# Designing a minibinder against a DUF2203 family protein

The target is a DUF2203 family protein from Actinomycetota.

Target sequence: MDSDPVDRYFSVEQARAALPDIVEQAERLIDLRWRLADAQFDLQHAEAPDSSVPEAKALEARVHDIVEGFTQQGLQVKGVAPLLLDFPAQVEGREGLLCWLEREPDLAYWHPVELGFMGRRPIPD

Starting binder sequence: MSKEIKEYIEVVKDLEEVKEHELEKIDELLKQIEEVEKEPIDEETKKYKIGKLIFKIKLVLEEIATIESYFVPLINYYEKIINQ

The two are predicted to dock like this:
Amino acid sequence: MDSDPVDRYFSVEQARAALPDIVEQAERLIDLRWRLADAQFDLQHAEAPDSSVPEAKALEARVHDIVEGFTQQGLQVKGVAPLLLDFPAQVEGREGLLCWLEREPDLAYWHPVELGFMGRRPIPD
Amino acid sequence: MSKEIKEYIEVVKDLEEVKEHELEKIDELLKQIEEVEKEPIDEETKKYKIGKLIFKIKLVLEEIATIESYFVPLINYYEKIINQ
Repeated sequence: MDSDPVDRYFSVEQARAALPDIVEQAERLIDLRWRLADAQFDLQHAEAPDSSVPEAKALEARVHDIVEGFTQQGLQVKGVAPLLLDFPAQVEGREGLLCWLEREPDLAYWHPVELGFMGRRPIPD
Repeated sequence: MSKEIKEYIEVVKDLEEVKEHELEKIDELLKQIEEVEKEPIDEETKKYKIGKLIFKIKLVLEEIATIESYFVPLINYYEKIINQ
């Protein structure tokens, strides 16, 4: 309960090398999330088209598939709005998480497992 | 107490940077509203398109609140230490 399961550990170099592909997947998720927002707007305003419910469900399923893809790559998904990804890693000889929040330009922060996102600090480089 | 003050400053600066990324989304949405205003379409279609953009701005504000909730316990901890 106090920590998420870890399938693999990344080095800082491995996580940074993976980040461009992860960002590409994240951009697809963000686009789907905007399209889902459009569908949700329609559902909340009377006279929504009959297609709005199945469209929203299809978009939600596609978001879920991308989230599962992150998990299968060994990442922990801590939030989806905004998207918050953690890379399990060993940093300074400790178990930690390299964290990336959507729109951050690089992988620059980590936190010890016990502190969570709020305790993040710069990766020692 | 100097170490704790430096840590507090770093937490607040990190929060500000994270929030700036969210504010960029709002700026982009506001720009889209300006572009819709220029479109050669009827007023009811404009209201619909702008309504969707305003709804998205509301969602970004909720994302900002989520981000702030991540930092509040730590900021409160440092505030307590500093104020004793």

All structures and binding effects here are model predictions, and experiments might show something different.

1. The first design applies D14M+K25F+E63D+L74F to the starting binder, our initial parent sequence. Binder Asp14, Lys25 and Glu63 form salt bridges with target Arg120, Glu102 and Arg33 respectively, while binder Leu74 rests on target Met118. Predicted binding after these swaps is far worse than that of the parent sequence. Phe25 meets target Pro82 and Glu102, but the bridges vanish, Met14 and Phe74 find no steady partner, and the binder shifts. Lost charge pairing is a plausible cause.

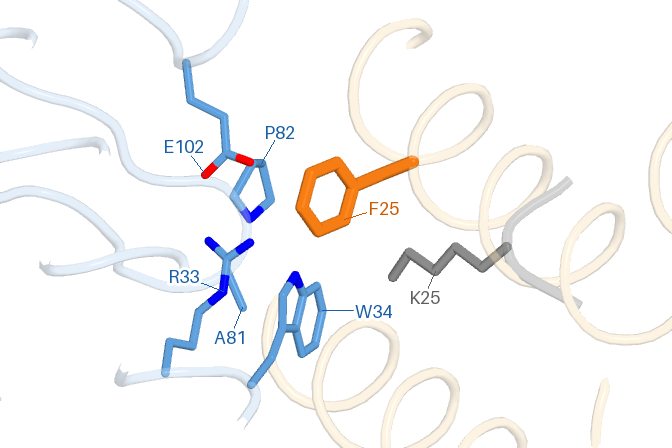
K25F near target Arg33, Pro82 and Glu102, with the old binder overlaid on the new pose (old side chain gray, new orange, target blue). Throughout, dashed lines are the polar contacts of just the one model drawn; a bond that most other predictions lack is treated as absent in the text.

2. Next comes V11H+E22H+G51D+E63L. Binder Val11 has no steady contact and Gly51 grazes target Phe41. Binder Glu22 and Glu63 both lie near target Glu102, with Glu63 also bridging to target Arg33. The predicted result is a gain in binding, so this design becomes the parent sequence. His11 and His22 hydrogen-bond to target Arg120 and Glu102 respectively, Asp51 meets target Phe41, and Leu63 covers target Ala81 and Pro82. Relief of acid-acid repulsion may outweigh the loss of salt bridges, though no single swap can be credited.

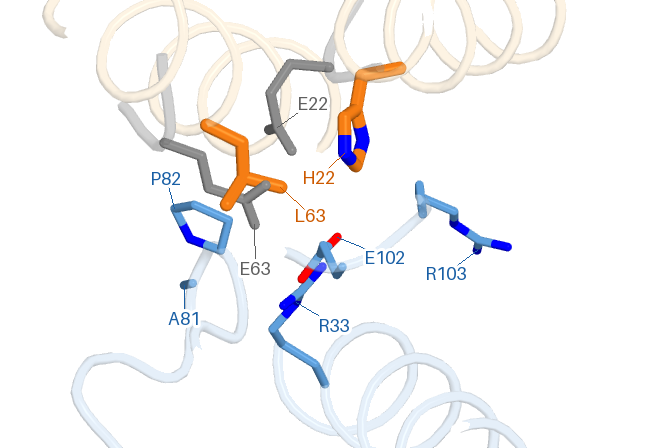
E63L and E22H beside target Arg33, Ala81, Pro82 and Glu102.

3. In H21L+F55Y+N76Q+Y77S, the old His21 touches target Arg103, Phe55 touches target Ala37 and Phe41, and Tyr77 touches target Leu115, Gly119 and Arg121. Binder Asn76 has no steady partner. Modelled binding is on par with that of the parent sequence, which stays. Leu21 and Tyr55 keep the same partners, and Ser77 hydrogen-bonds to the backbone of target Met118, suggesting that the ring at 77 is dispensable.

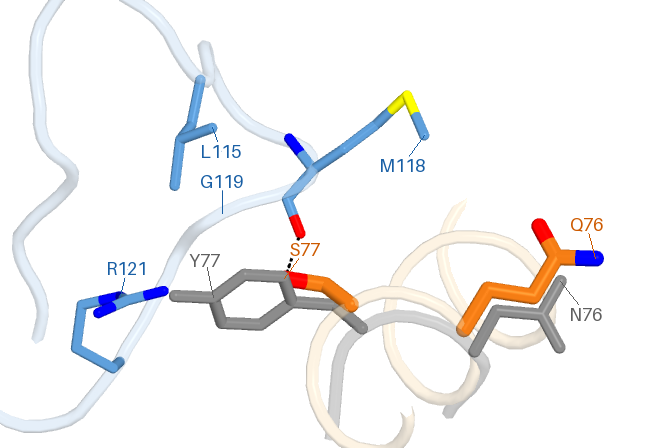
Y77S and N76Q with target Leu115, Met118, Gly119 and Arg121.

4. L29F+E44K replaces a leucine that brushes target Trp34 and a glutamate near target Glu47. Against the parent sequence, it likely ties on predicted binding and is not kept. Phe29 lies against Trp34 and Lys44 pairs with Glu47, so attractive-looking contacts need not bring a gain.

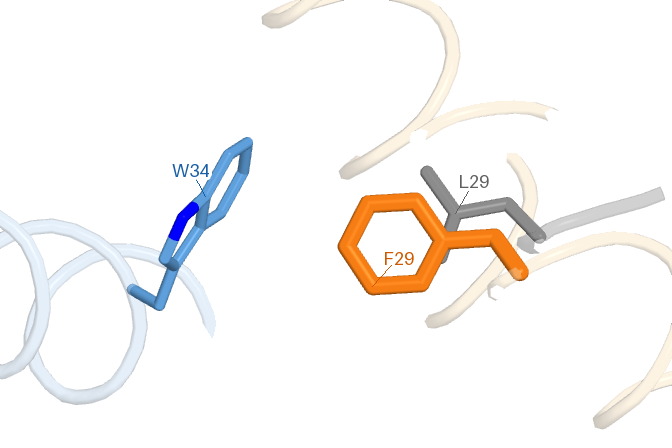
L29F beside target Trp34.

5. Consider E7L+L59M+L63F+L74A. Binder Glu7 touches target Pro122, Leu59 touches target Ala37, Leu63 covers target Ala81 and Pro82, and Leu74 grazes target Met118 and Arg120. Per the model, binding moves downward from the parent sequence. Met59 adds target Trp34, Phe63 trades Pro82 for target Arg33, and binder His11 and His22 lose their hydrogen bonds. The ring at 63 may fit poorly, although the other swaps could contribute.

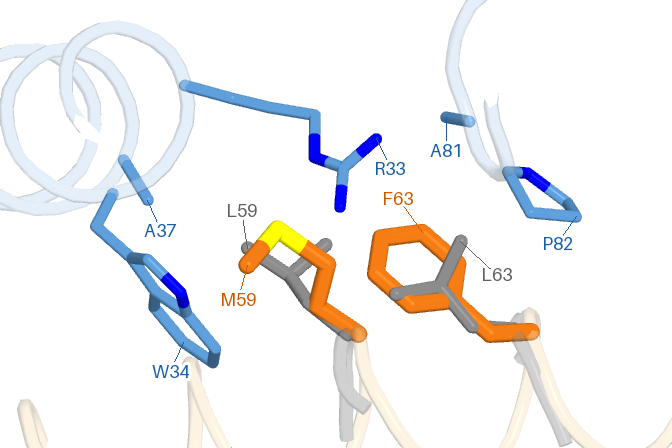
L63F and L59M with target Arg33, Trp34, Ala37, Ala81 and Pro82.

6. H21Y+P73I alters residues resting on target Arg103 and Met118 respectively. With these swaps in place, predicted binding is about the same, and the parent sequence stays. Both partners are retained, and Tyr21 gains a hydrogen bond to Arg103 while binder Tyr77 loses one to target Arg121. These changes may cancel or simply matter little.

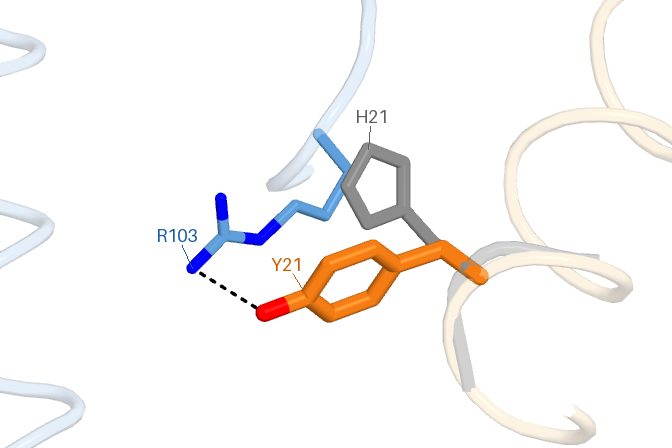
H21Y beside target Arg103.

7. Y48T+K56I+L63Q+Y78K changes the binder's second helix. Tyr48 lies against target Phe41, His45 and Glu47 and hydrogen-bonds to target Asp42, while Lys56 pairs with target Asp38. Leu63 covers target Ala81 and Pro82, and Tyr78 skims the target loop around Arg121. Computed binding is worse than that of the parent sequence. Gln63 hydrogen-bonds to target Arg33, but Thr48 hardly reaches Phe41, Ile56 cannot form the salt bridge, and Lys78 has no steady contact. A weaker hold on the target helix is a likely explanation.

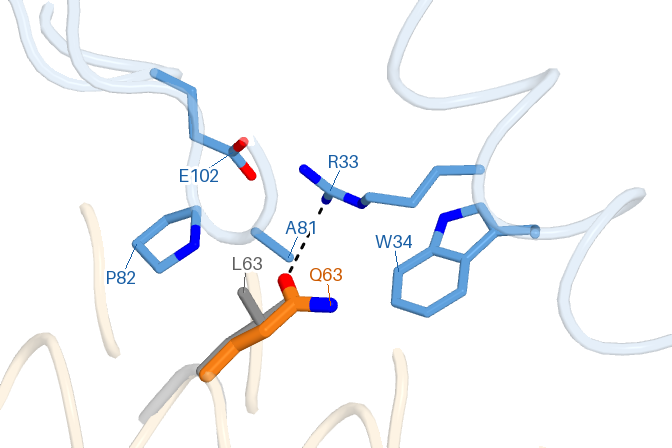
L63Q among target Arg33, Ala81 and Pro82.

8. In K52R+V60A, the lysine being replaced bridges to target Asp42 and touches target Asp38 and Phe41, while the valine touches target Trp34. The predicted result is parity with the parent sequence, which is retained. Arg52 pairs with both aspartates, while Ala60 scarcely reaches Trp34. Either positive side chain seems to suit this acidic patch, though a gain there could mask lost packing.

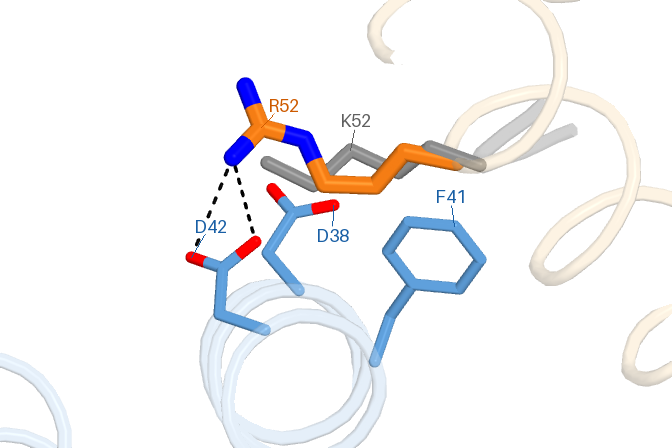
K52R with target Asp38, Phe41 and Asp42.

9. Now take H22S+L63F+L74I+Y77W. Binder His22 hydrogen-bonds to target Glu102, Leu63 covers target Ala81 and Pro82, Leu74 grazes target Met118, and Tyr77 hydrogen-bonds to target Arg121. This variant's modelled binding is weaker than that of the parent sequence. Ser22, Ile74 and Trp77 make no steady contacts, while Phe63 extends to Glu102. Lost contacts, added bulk at 63, or both could be responsible.

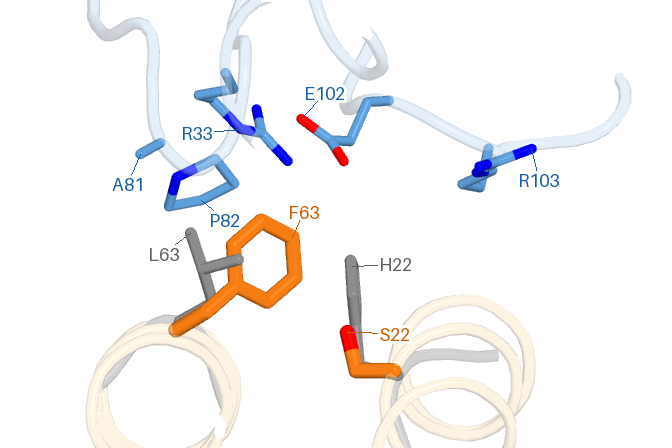
L63F and H22S near target Ala81, Pro82 and Glu102.

10. D51E+Y77S changes an aspartate lying on target Phe41 and the tyrosine against target Leu115, Gly119 and Arg121. It likely ties with the parent sequence on predicted binding and is set aside. Glu51 still touches Phe41, and Ser77 keeps a hydrogen bond to Arg121. Again, the tyrosine's packing appears to contribute little.

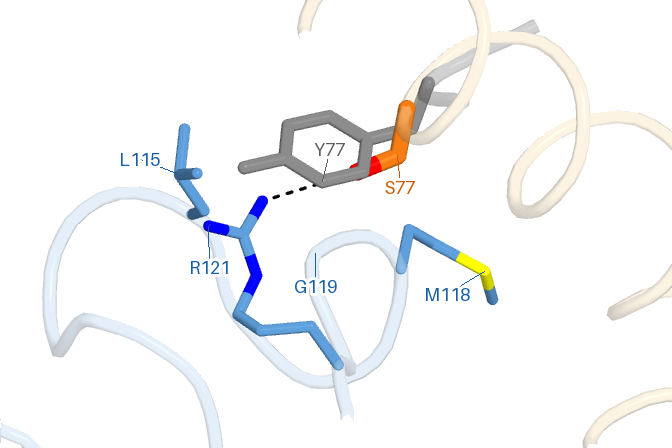
Y77S near target Leu115, Gly119 and Arg121.

11. H11R+K52E replaces the histidine against target Tyr109 and Arg120 and the lysine paired with target Asp42. Per the model, binding falls far below that of the parent sequence. Arg11 keeps both partners, but Glu52 puts negative charge beside target Asp38 and Asp42. Since arginine is tolerated at 52, charge reversal is the likelier cause, though it is not tested alone.

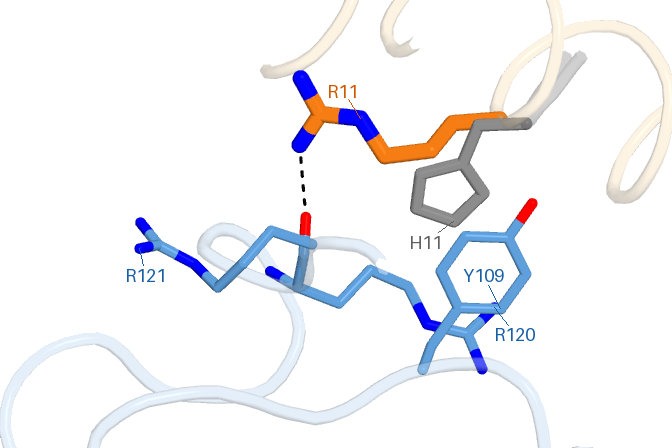
H11R with target Tyr109, Arg120 and Arg121.

12. In E17K+E20K+H21L+E44K, binder Glu17 and Glu20 start without steady partners, His21 touches target Arg103, and Glu44 sits near target Glu47. With these swaps in place, expected binding is about the same, so the parent sequence stands. Lys17 and Lys20 remain free, Leu21 keeps Arg103, and Lys44 pairs with Glu47. Extra positive charge at these positions seems to offer little.

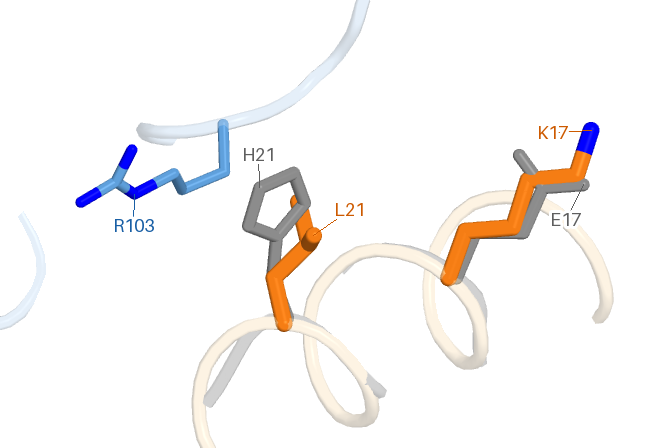
H21L and E17K with target Arg103.

13. L15F+F55Y alters a leucine in slight contact with target Leu101, Glu104, Phe117 and Arg120, and a ring resting on target Ala37 and Phe41. Predicted binding is better than that of the parent sequence, and this design takes its place. Phe15 has no steady target contact and Tyr55 keeps the same partners, so their contacts do not explain the gain. F55Y also appears in the tie of design 3, which hints at an indirect role for Phe15 without isolating it.

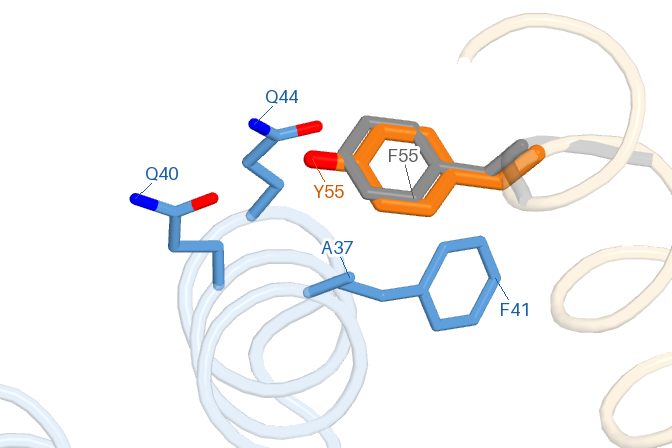
F55Y with target Ala37, Gln40, Phe41 and Gln44.

14. E7Y+K25H+L63F+L74F starts from the new parent sequence. Here binder Glu7 touches target Pro122, Lys25 touches target Trp34, Leu63 touches target Arg33, Ala81 and Pro82, and Leu74 touches target Phe117, Met118 and Arg120. The computed result is a large loss of binding. Most of these partners remain, but Arg120 loses its packing with binder position 74, its backbone hydrogen bond to binder His11 and its salt bridge to binder Asp14. The larger rings may disturb how the helices sit.

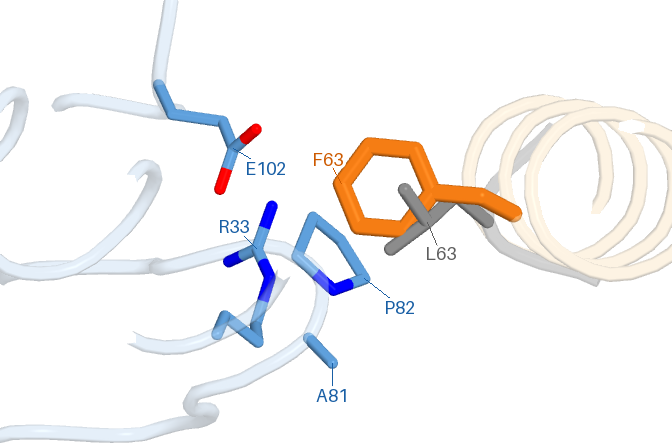
L63F among target Arg33, Ala81, Pro82 and Glu102.

15. In E17Q+V18A+K25L+Y70E, the old Glu17 touches target Pro105, Val18 touches target Arg103 and Glu104, and Lys25 touches target Trp34. Binder Tyr70 covers target Leu84, Leu101 and Phe117. This variant is predicted to bind more weakly than the parent sequence. Gln17, Ala18 and Leu25 lose steady contact, and Glu70 keeps only Phe117. A carboxylate probably suits this hydrophobic patch poorly, and lost packing along the first helix may add to the cost.

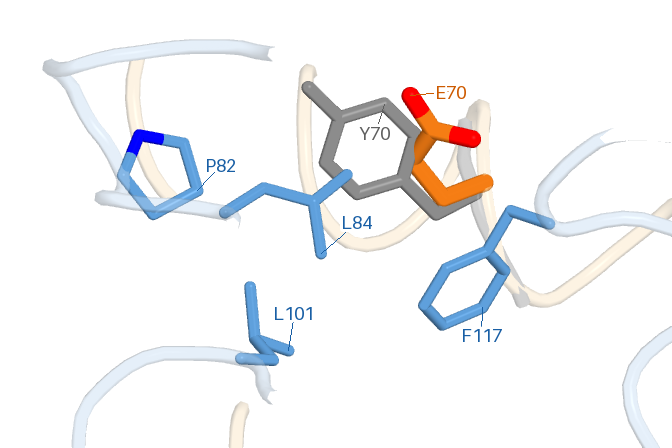
Y70E near target Leu84, Leu101 and Phe117.

16. L63F+Y78D replaces the leucine on target Arg33, Ala81 and Pro82 and a tyrosine that skims target Arg120 and Arg121. Against the parent sequence, it likely loses heavily on predicted binding. Phe63 gives up Pro82, and Asp78 has no steady partner. Poor fit at 63 may combine with aspartate's low helix propensity.

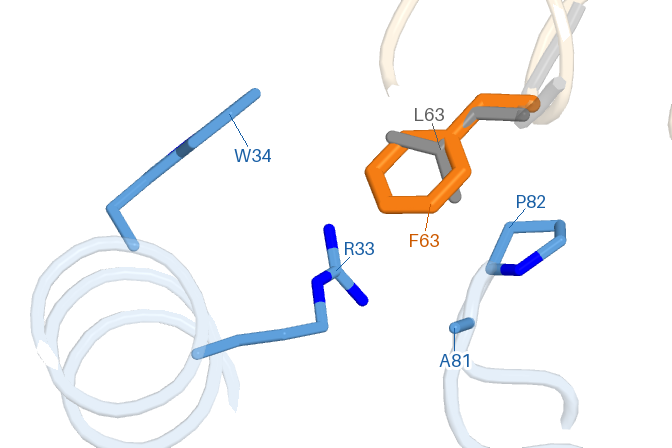
L63F with target Arg33, Trp34, Ala81 and Pro82.

17. V18I+L63F changes the valine against target Arg103 and Glu104, along with the leucine on target Arg33, Ala81 and Pro82. Per the model, binding moves downward relative to the parent sequence. Ile18 only brushes target Leu101, while Phe63 keeps its partners and adds target Glu102. Every design containing Phe63 fares worse, suggesting that the ring is too bulky, although that swap is never made alone.

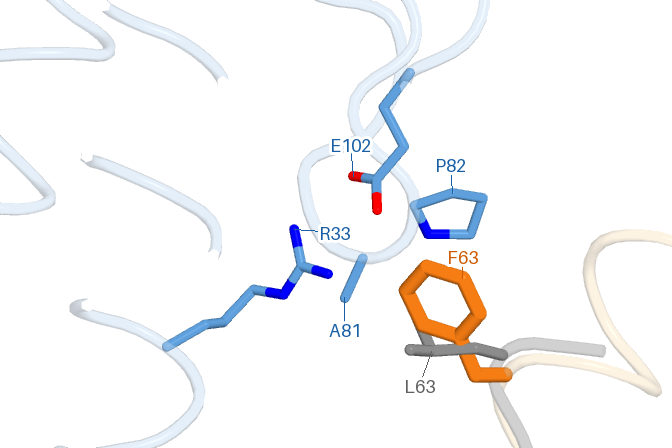
L63F beside target Arg33, Ala81, Pro82 and Glu102.

The best overall is design 13, which carries V11H+L15F+E22H+G51D+F55Y+E63L and is predicted to bind far better than the starting binder.

Final sequence: MSKEIKEYIEHVKDFEEVKEHHLEKIDELLKQIEEVEKEPIDEETKKYKIDKLIYKIKLVLELIATIESYFVPLINYYEKIINQ

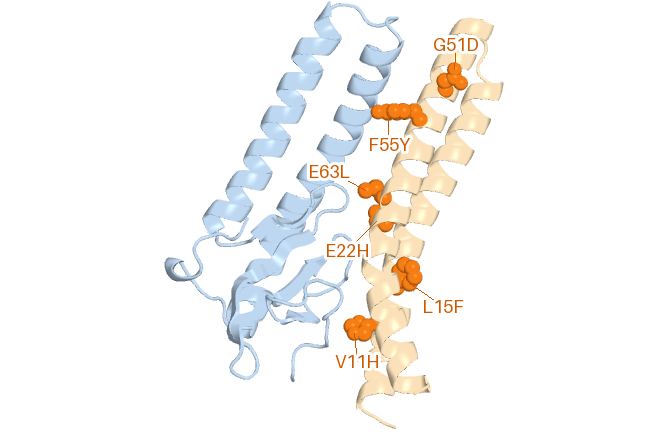
The final complex, with the target pale blue, the binder pale orange and side chains that differ from the start as orange spheres.

The predictions favor a largely nonpolar face on the binder's second helix. Leucine at 63 covers target Ala81 and Pro82, while binder Ile67, Tyr70, Phe71 and Leu74 spread over the patch around target Leu101 and Phe117. Along the target helix, they favor aromatic residues at binder 48 and 55 against target Phe41, and positive side chains at 52 and 56 facing target Asp42 and Asp38.

On the binder's first helix, the favored arrangement has His11 and Asp14 against target Tyr109 and Arg120, and Val18 against target Arg103 and Glu104. Binder Phe15, His22 and Asp51 accompany predicted gains, but their separate roles are unresolved. Binder positions 21, 44 and 77 tolerate some variation.

Because the swaps come in groups, what to avoid is also an inference. The predictions disfavor negative charge at binder 52 or 70, acids close to target Glu102, phenylalanine at binder 63, and small side chains that surrender packing at binder 18 or 48.